Interviewer: The site on this Crp/Fnr family transcriptional regulator from Bauldia mixes greasy helical surface with charged side chains. How does a binder cover the one while accommodating the other?

The target sequence: MNGVIEDGIAAAMGRAGVPVRTYHQGAVVFVKDDEADCAYVVKTGRVEIREKGRVLESIGPGEIFGEVGMIDRGRRSASAVAIEPTEVHMIDREAFDRLVRGDAEFSLAIMRDLARRLRSMNAHQSPPTGLPLAPGLGGRRSAG

The starting minibinder, 64 residues long: SYSRYRSRRVRALEYLYRRAFYYALRYFRRREPEGRDRRYELRRLARELDRRIRRARELLRAAR

Designer: It lays two helices across the site, and each step mutates the baseline, the best design so far. All structures and outcomes here are computed, not measured.

Interviewer: Take isoleucine in place of Leu16, asparagine in place of Arg19 and glutamine in place of Glu41. Predicted binding stays about equal: true or false?

Designer: False; it is predicted to be far worse, with no reliable pose. In the baseline, Leu16 rests on target Ile71 and Phe96, while Arg19 and Glu41 form salt bridges with target Asp97 and Arg112. Neutral amides would weaken those pairings, but no mutation can be singled out.

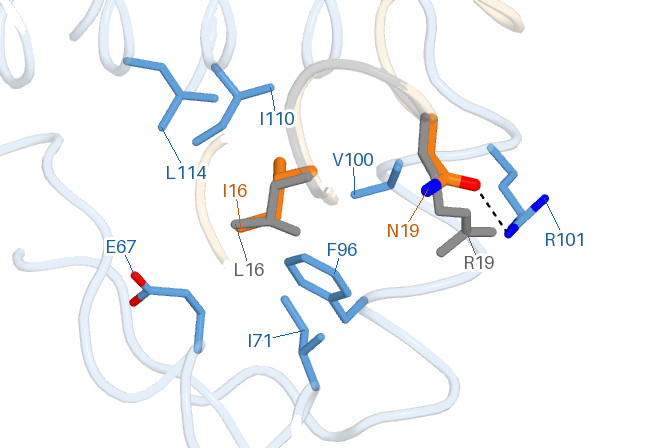
Positions 16 and 19 change to isoleucine and asparagine near target Ile71, Phe96 and Val100, with old side chains gray, new ones orange and target residues blue. Each close-up shows one of several predicted models, with close polar atoms joined by dashes; the description keeps to bonds found in a majority of the models.

Interviewer: Is arginine in place of Tyr5, alanine in place of Arg9 and isoleucine in place of Arg19 worth synthesizing for tighter binding?

Designer: Likely so; predicted binding improves, and this becomes the baseline. Arg5 trades tyrosine's packing and hydrogen bond for a salt bridge with target Glu51. Ala9 gives up salt bridges to target Glu57 and Glu67 but removes a positive charge near target Arg117. Ile19 likewise drops the Asp97 pairing, escapes target Arg101 and settles on target Val100. Less repulsion may contribute, although Arg5 now sits near target Lys32.

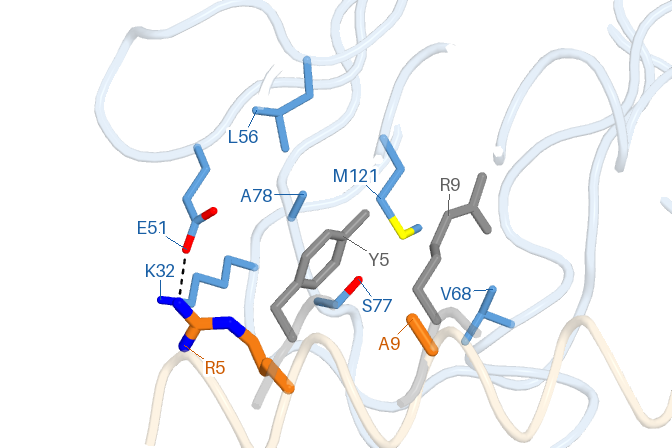
Arginine at position 5 and alanine at 9, with target Lys32, Glu51, Val68 and Met121.

Interviewer: Which way does binding move with tyrosine in place of Leu42, tyrosine in place of Leu49 and serine in place of Arg52?

Designer: Sharply downward in the prediction, with no dependable placement. Both leucines lie against target Met111, and Arg52 reaches along target Leu118 and Arg119. Tyrosines may crowd that surface, while serine is probably too short to cover it.

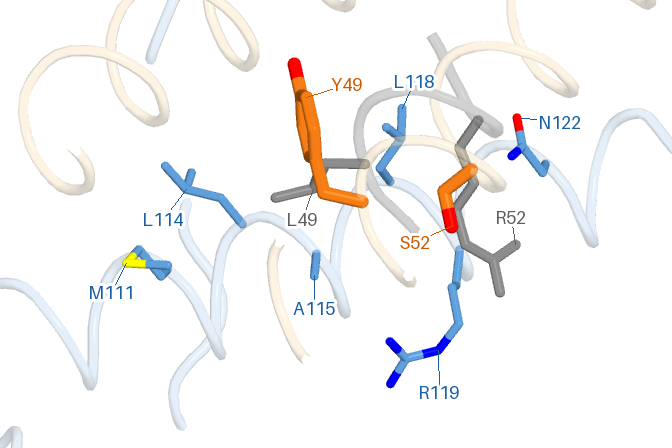
Tyrosine at position 49 and serine at 52, with target Met111, Leu114, Leu118 and Arg119.

Interviewer: Do phenylalanine in place of Arg38 and arginine in place of Glu48 leave affinity intact?

Designer: No, predicted affinity drops steeply and the pose is uncertain. Phenylalanine cannot keep Arg38's salt bridge with target Glu105. Glu48 only grazes target Ala115, but arginine there would add positive charge beside an arginine-rich target helix.

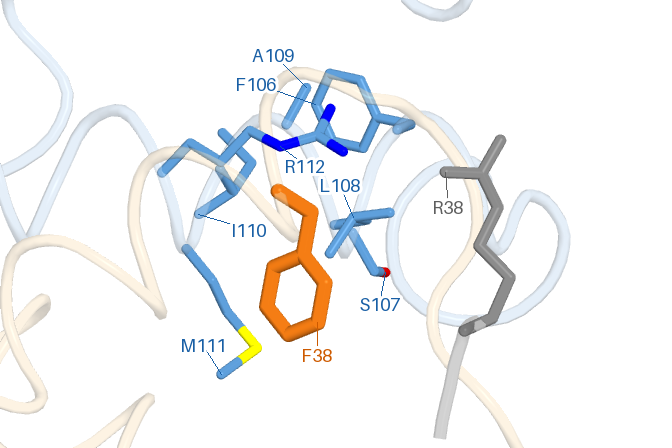
Phenylalanine at position 38, overlaid on the baseline pose near target Leu108 and Arg112.

Interviewer: Should alanine in place of Leu13 and isoleucine in place of Leu16 bind worse than the baseline?

Designer: No, the pair is predicted to bind better and is carried forward. Ala13 withdraws from target Leu114 and Leu118. Ile16 keeps leucine's contacts and adds target Ile110, while binder Tyr15 gains a hydrogen bond to target Arg93. Trimming one side chain may let its branched neighbor seat better. Ile16 also appeared in the first step, so that loss need not have come from it.

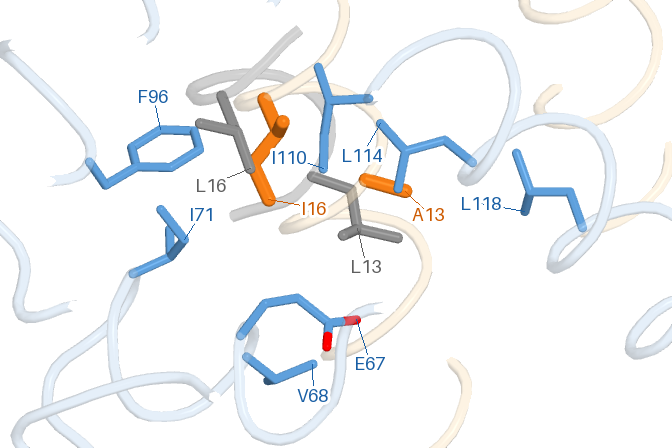
Alanine at position 13 and isoleucine at 16, with target Ile71, Phe96, Ile110, Leu114 and Leu118.

Interviewer: Would glutamine in place of Phe21, tyrosine in place of Glu41 and valine in place of Ile53 improve our hit?

Designer: No, a large predicted setback, without a convincing pose. Phe21 covers target Met111 and Ile53 meets target Leu118, so a polar or shorter replacement could thin the hydrophobic contact. Tyrosine also cannot form Glu41's salt bridge.

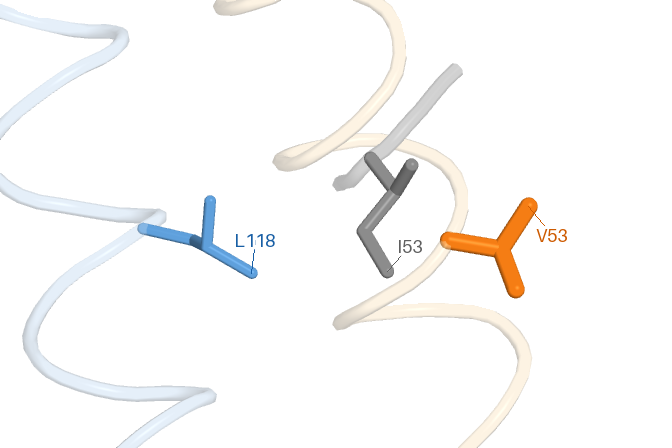
Valine at position 53, overlaid on the baseline pose beside target Leu118.

Interviewer: With tyrosine in place of Leu42 and tyrosine in place of Glu48, binding matches the baseline. True or false?

Designer: False; modelled binding is much weaker, and no clear pose emerges. Leu42 fits against target Leu108 and Met111, whereas Glu48 is peripheral. Tyrosine at 42 has now featured in two large losses, suggesting limited room, though neither isolates it.

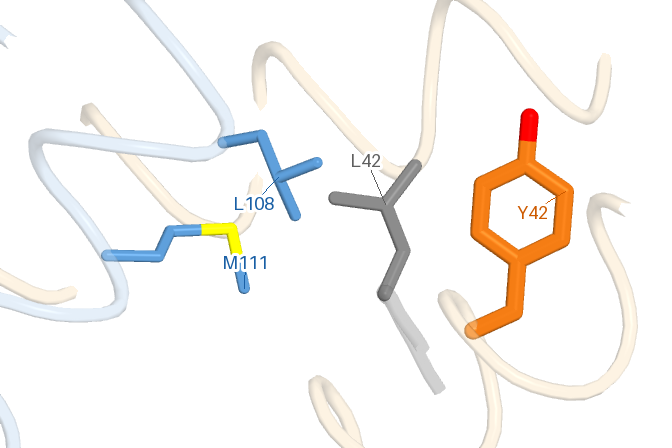
Tyrosine at position 42, overlaid on the baseline pose against target Leu108 and Met111.

Interviewer: Is tryptophan in place of Ser7, tryptophan in place of Phe21 and glutamine in place of Leu45 worth making?

Designer: No, it is expected to bind far worse, and its placement is unresolved. Ser7 has no lasting target contact, but Phe21 and Leu45 both touch target Met111. Extra bulk or a buried amide could disturb that packing.

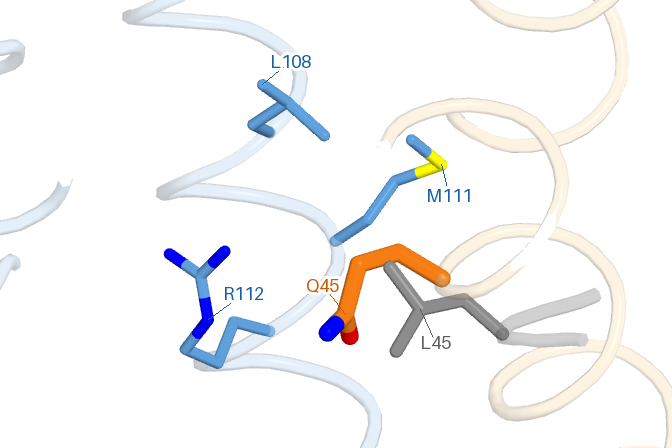
Glutamine at position 45, with target Leu108, Met111 and Arg112.

Interviewer: Where does binding go with glutamine in place of Arg8 and tyrosine in place of Ile19?

Designer: Downward, the prediction says. Gln8 still hydrogen-bonds to the backbone of target Arg75, but loses contact with target Val68 and reduces the salt bridge with target Asp72 to a hydrogen bond. Tyr19 hardly reaches target Val100. Binder Arg11 picks up Asp72, apparently without making up the difference.

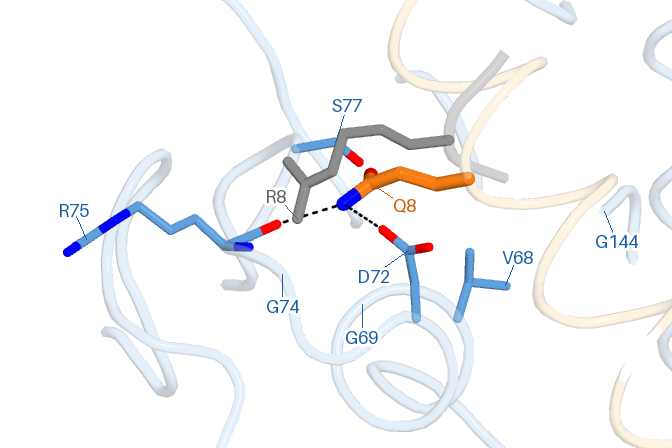
Glutamine at position 8, with target Val68, Asp72 and Arg75.

Interviewer: Does affinity survive phenylalanine in place of Arg6 and glycine in place of Ala24?

Designer: No, computed affinity falls heavily, leaving no trustworthy pose. Arg6 donates a hydrogen bond to the backbone of target Met121, which phenylalanine's ring cannot do. Glycine removes the methyl group facing target Ala104 and may loosen the binder's helix.

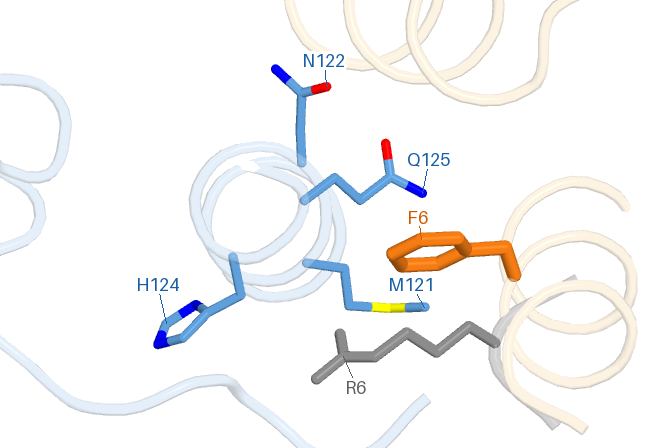
Phenylalanine at position 6, with target Met121, Asn122 and Gln125.

Interviewer: Should we expect weaker binding from leucine in place of Ala12 and arginine in place of Leu45?

Designer: Yes, far weaker in the model, which finds no settled pose. Ala12 sits close against target Val68 and Ile71, where leucine may not fit. Arginine at 45 would put a positive charge by target Met111 and Arg112.

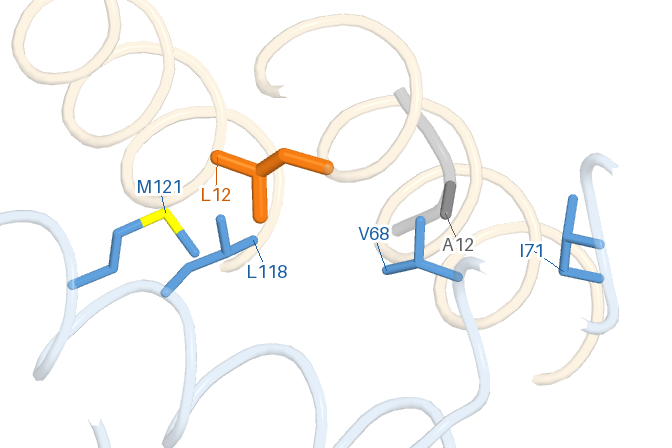
Leucine at position 12, overlaid on the baseline pose near target Val68 and Ile71.

Interviewer: Would switching to leucine in place of Glu41 and glutamine in place of Arg52 be an improvement?

Designer: No, a major predicted setback, with the pose in doubt. Leucine might preserve contact with target Leu108, but not the salt bridge to target Arg112. Glutamine removes a like charge near target Arg119, yet may cover less of target Ala115 and Leu118.

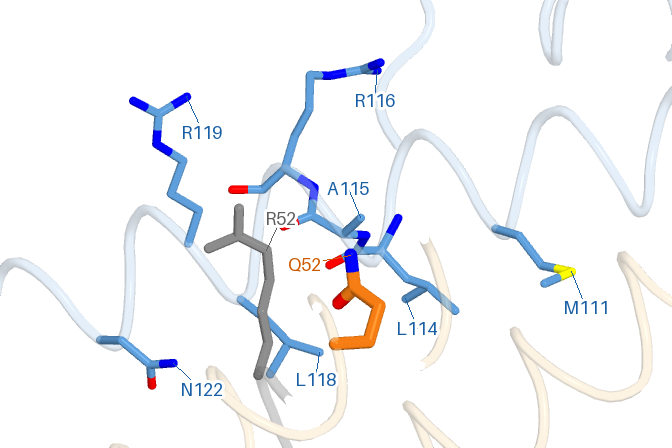
Glutamine at position 52, overlaid on the baseline pose near target Ala115, Leu118 and Arg119.

Interviewer: Tyrosine in place of Phe21, leucine in place of Glu48 and glutamate in place of Arg52 leave binding about equal. True or false?

Designer: False; predicted binding is far worse. Tyr21 still meets target Met111, Leu48 gains packing on target Ala115 and Arg119, and Glu52 hydrogen-bonds to target Asn122. Position 52 loses Ala115 and binder Ile16 loses target Ile110, but the contacts do not explain so large a fall.

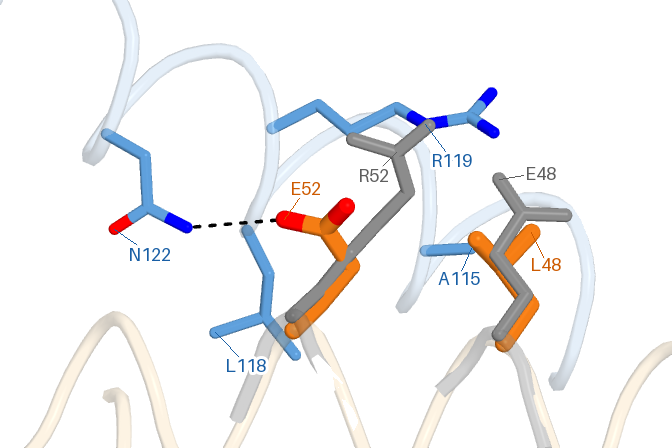
Leucine at position 48 and glutamate at 52, with target Ala115, Leu118, Arg119 and Asn122.

Interviewer: Do serine in place of Ala46, lysine in place of Ala56 and lysine in place of Leu59 merit synthesis?

Designer: Probably not; predicted binding looks unchanged, so the baseline stays. Ser46, like alanine, only brushes target Met111. Lys56 gains packing on target Met121, while Lys59 lets go of target Gln125 and Pro127. Gains and losses may cancel, or this edge may matter little.

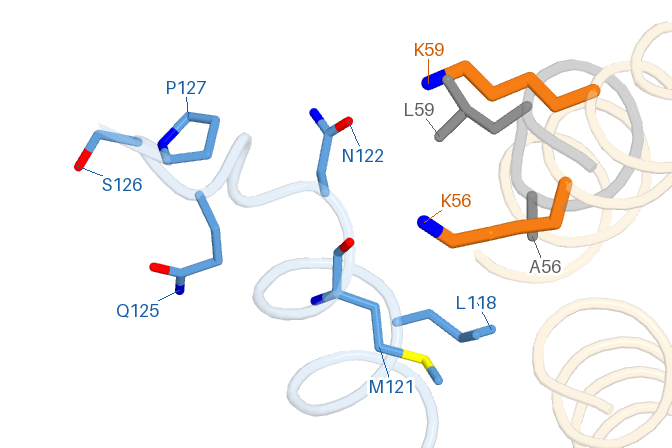
Lysines at positions 56 and 59, with target Met121, Asn122, Gln125 and Pro127.

Interviewer: Which direction does binding take with methionine in place of Arg11, asparagine in place of Leu49 and glutamine in place of Arg61?

Designer: Steeply downward by prediction, with no credible pose. Neither arginine holds a steady target contact, so suspicion falls on position 49. Leucine there nestles among target Met111, Leu114 and Ala115, a poor setting for a polar amide.

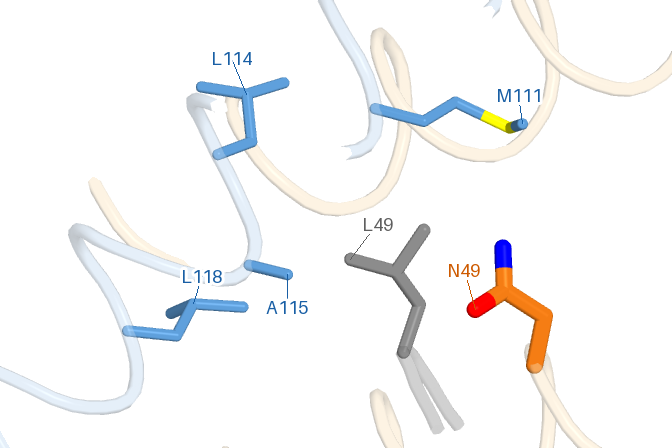
Asparagine at position 49, with target Met111, Leu114 and Ala115.

Interviewer: Is affinity preserved with alanine in place of Glu41 and phenylalanine in place of Arg64?

Designer: No, predicted affinity drops greatly, and the binder cannot be placed reliably. Arg64 makes no stable target contact, so losing Glu41's hold on target Leu108 and Arg112 is the likelier cause. Every variant replacing that glutamate so far has fared badly, though always with other mutations.

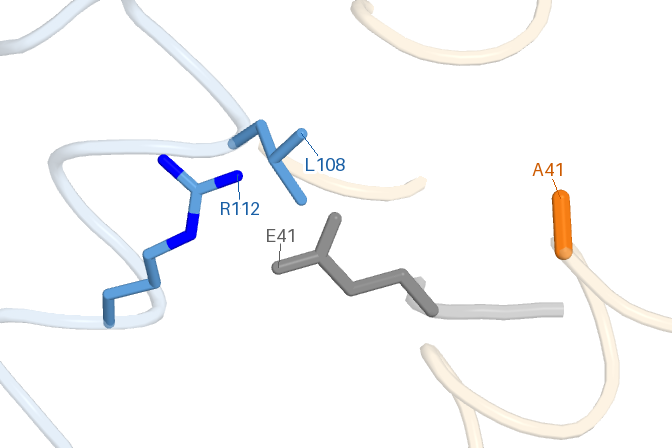
Alanine at position 41, overlaid on the baseline pose beside target Leu108 and Arg112.

Interviewer: Should lysine in place of Arg8 and isoleucine in place of Leu45 bind worse?

Designer: Yes, worse in the prediction. Ile45 retains leucine's contacts and adds target Leu108, though binder Ile53 loses target Leu118. Lys8 merely rests against target Asp72, without the salt bridge or the bond to target Arg75's backbone. As with glutamine, arginine's reach and forked tip may be what is missing.

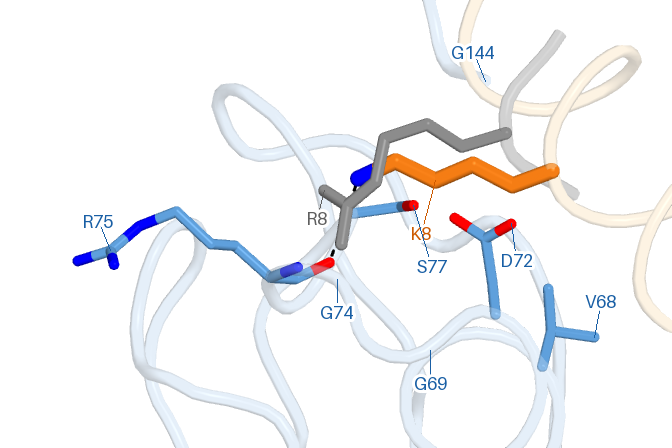
Lysine at position 8, with target Val68, Asp72 and Arg75.

Interviewer: Would tyrosine in place of Arg11, glutamate in place of Tyr23 and arginine in place of Ala62 give a better hit?

Designer: No, a large setback in the model, and the binder shifts. Positions 11 and 62 stay clear of steady target contact. Tyr23 covers target Val100 and Arg101, whereas glutamate keeps only Arg101, so opposite charge seems a poor substitute for the ring.

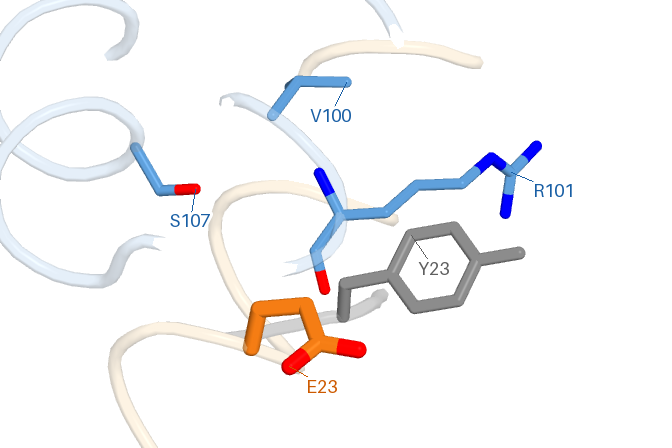
Glutamate at position 23, with target Val100 and Arg101.

Interviewer: With lysine in place of Ser1, methionine in place of Phe21 and lysine in place of Leu49, binding is about equal. True or false?

Designer: False; it is predicted to be far worse, with no firm pose. Ser1 lies off the interface. Methionine may cover target Met111 less well than phenylalanine, and lysine at 49 would push a charge toward target Met111 and Leu114.

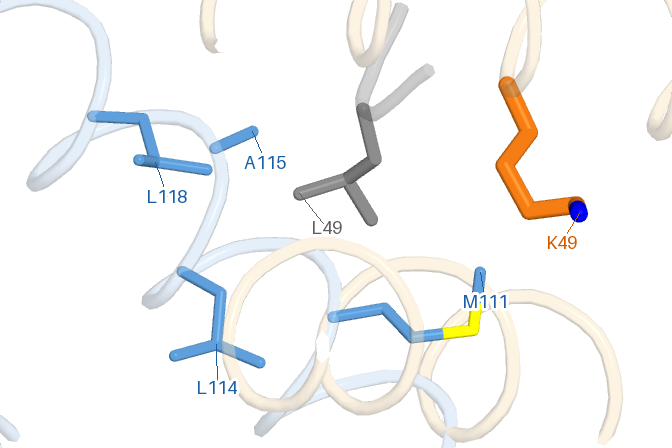
Lysine at position 49, overlaid on the baseline pose among target Met111, Leu114 and Ala115.

Interviewer: Which design comes out best overall?

Designer: The one combining the second and fifth steps, with Arg5, Ala9, Ala13, Ile16 and Ile19. It is predicted to bind far better than the start, with a confidently modelled interface.

Its sequence: SYSRRRSRAVRAAEYIYRIAFYYALRYFRRREPEGRDRRYELRRLARELDRRIRRARELLRAAR

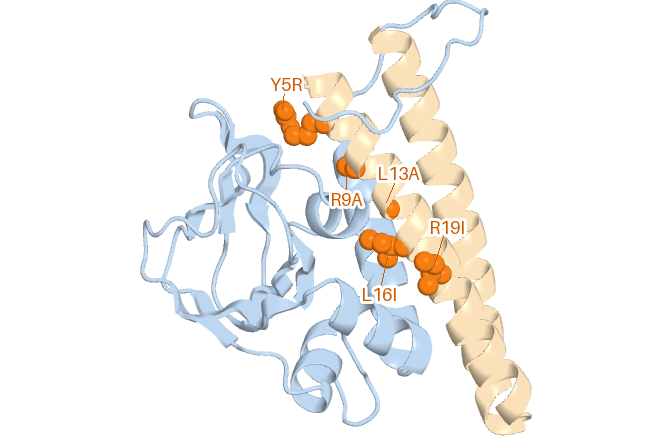
The final complex, with the target pale blue, the binder pale orange and side chains that differ from the start as orange spheres.

Interviewer: What does this target want from a binder?

Designer: The predictions favor closely fitted hydrophobic side chains, though mutations always came in groups, so individual preferences are inferences. On the binder's first helix, that means alanines at 9, 12 and 13, isoleucines at 16 and 19, and the rings of Phe21 and Tyr23. On the second, leucines at 42, 45 and 49 surround target Met111.

Around that core, they favor binder Arg5, Arg8, Arg38 and Glu41 paired with target Glu51, Asp72, Glu105 and Arg112, respectively, and long arginines at 6 and 52. They disfavor bulky or polar replacements in the leucine patch, a larger residue at 12, and giving up Arg8 or Glu41.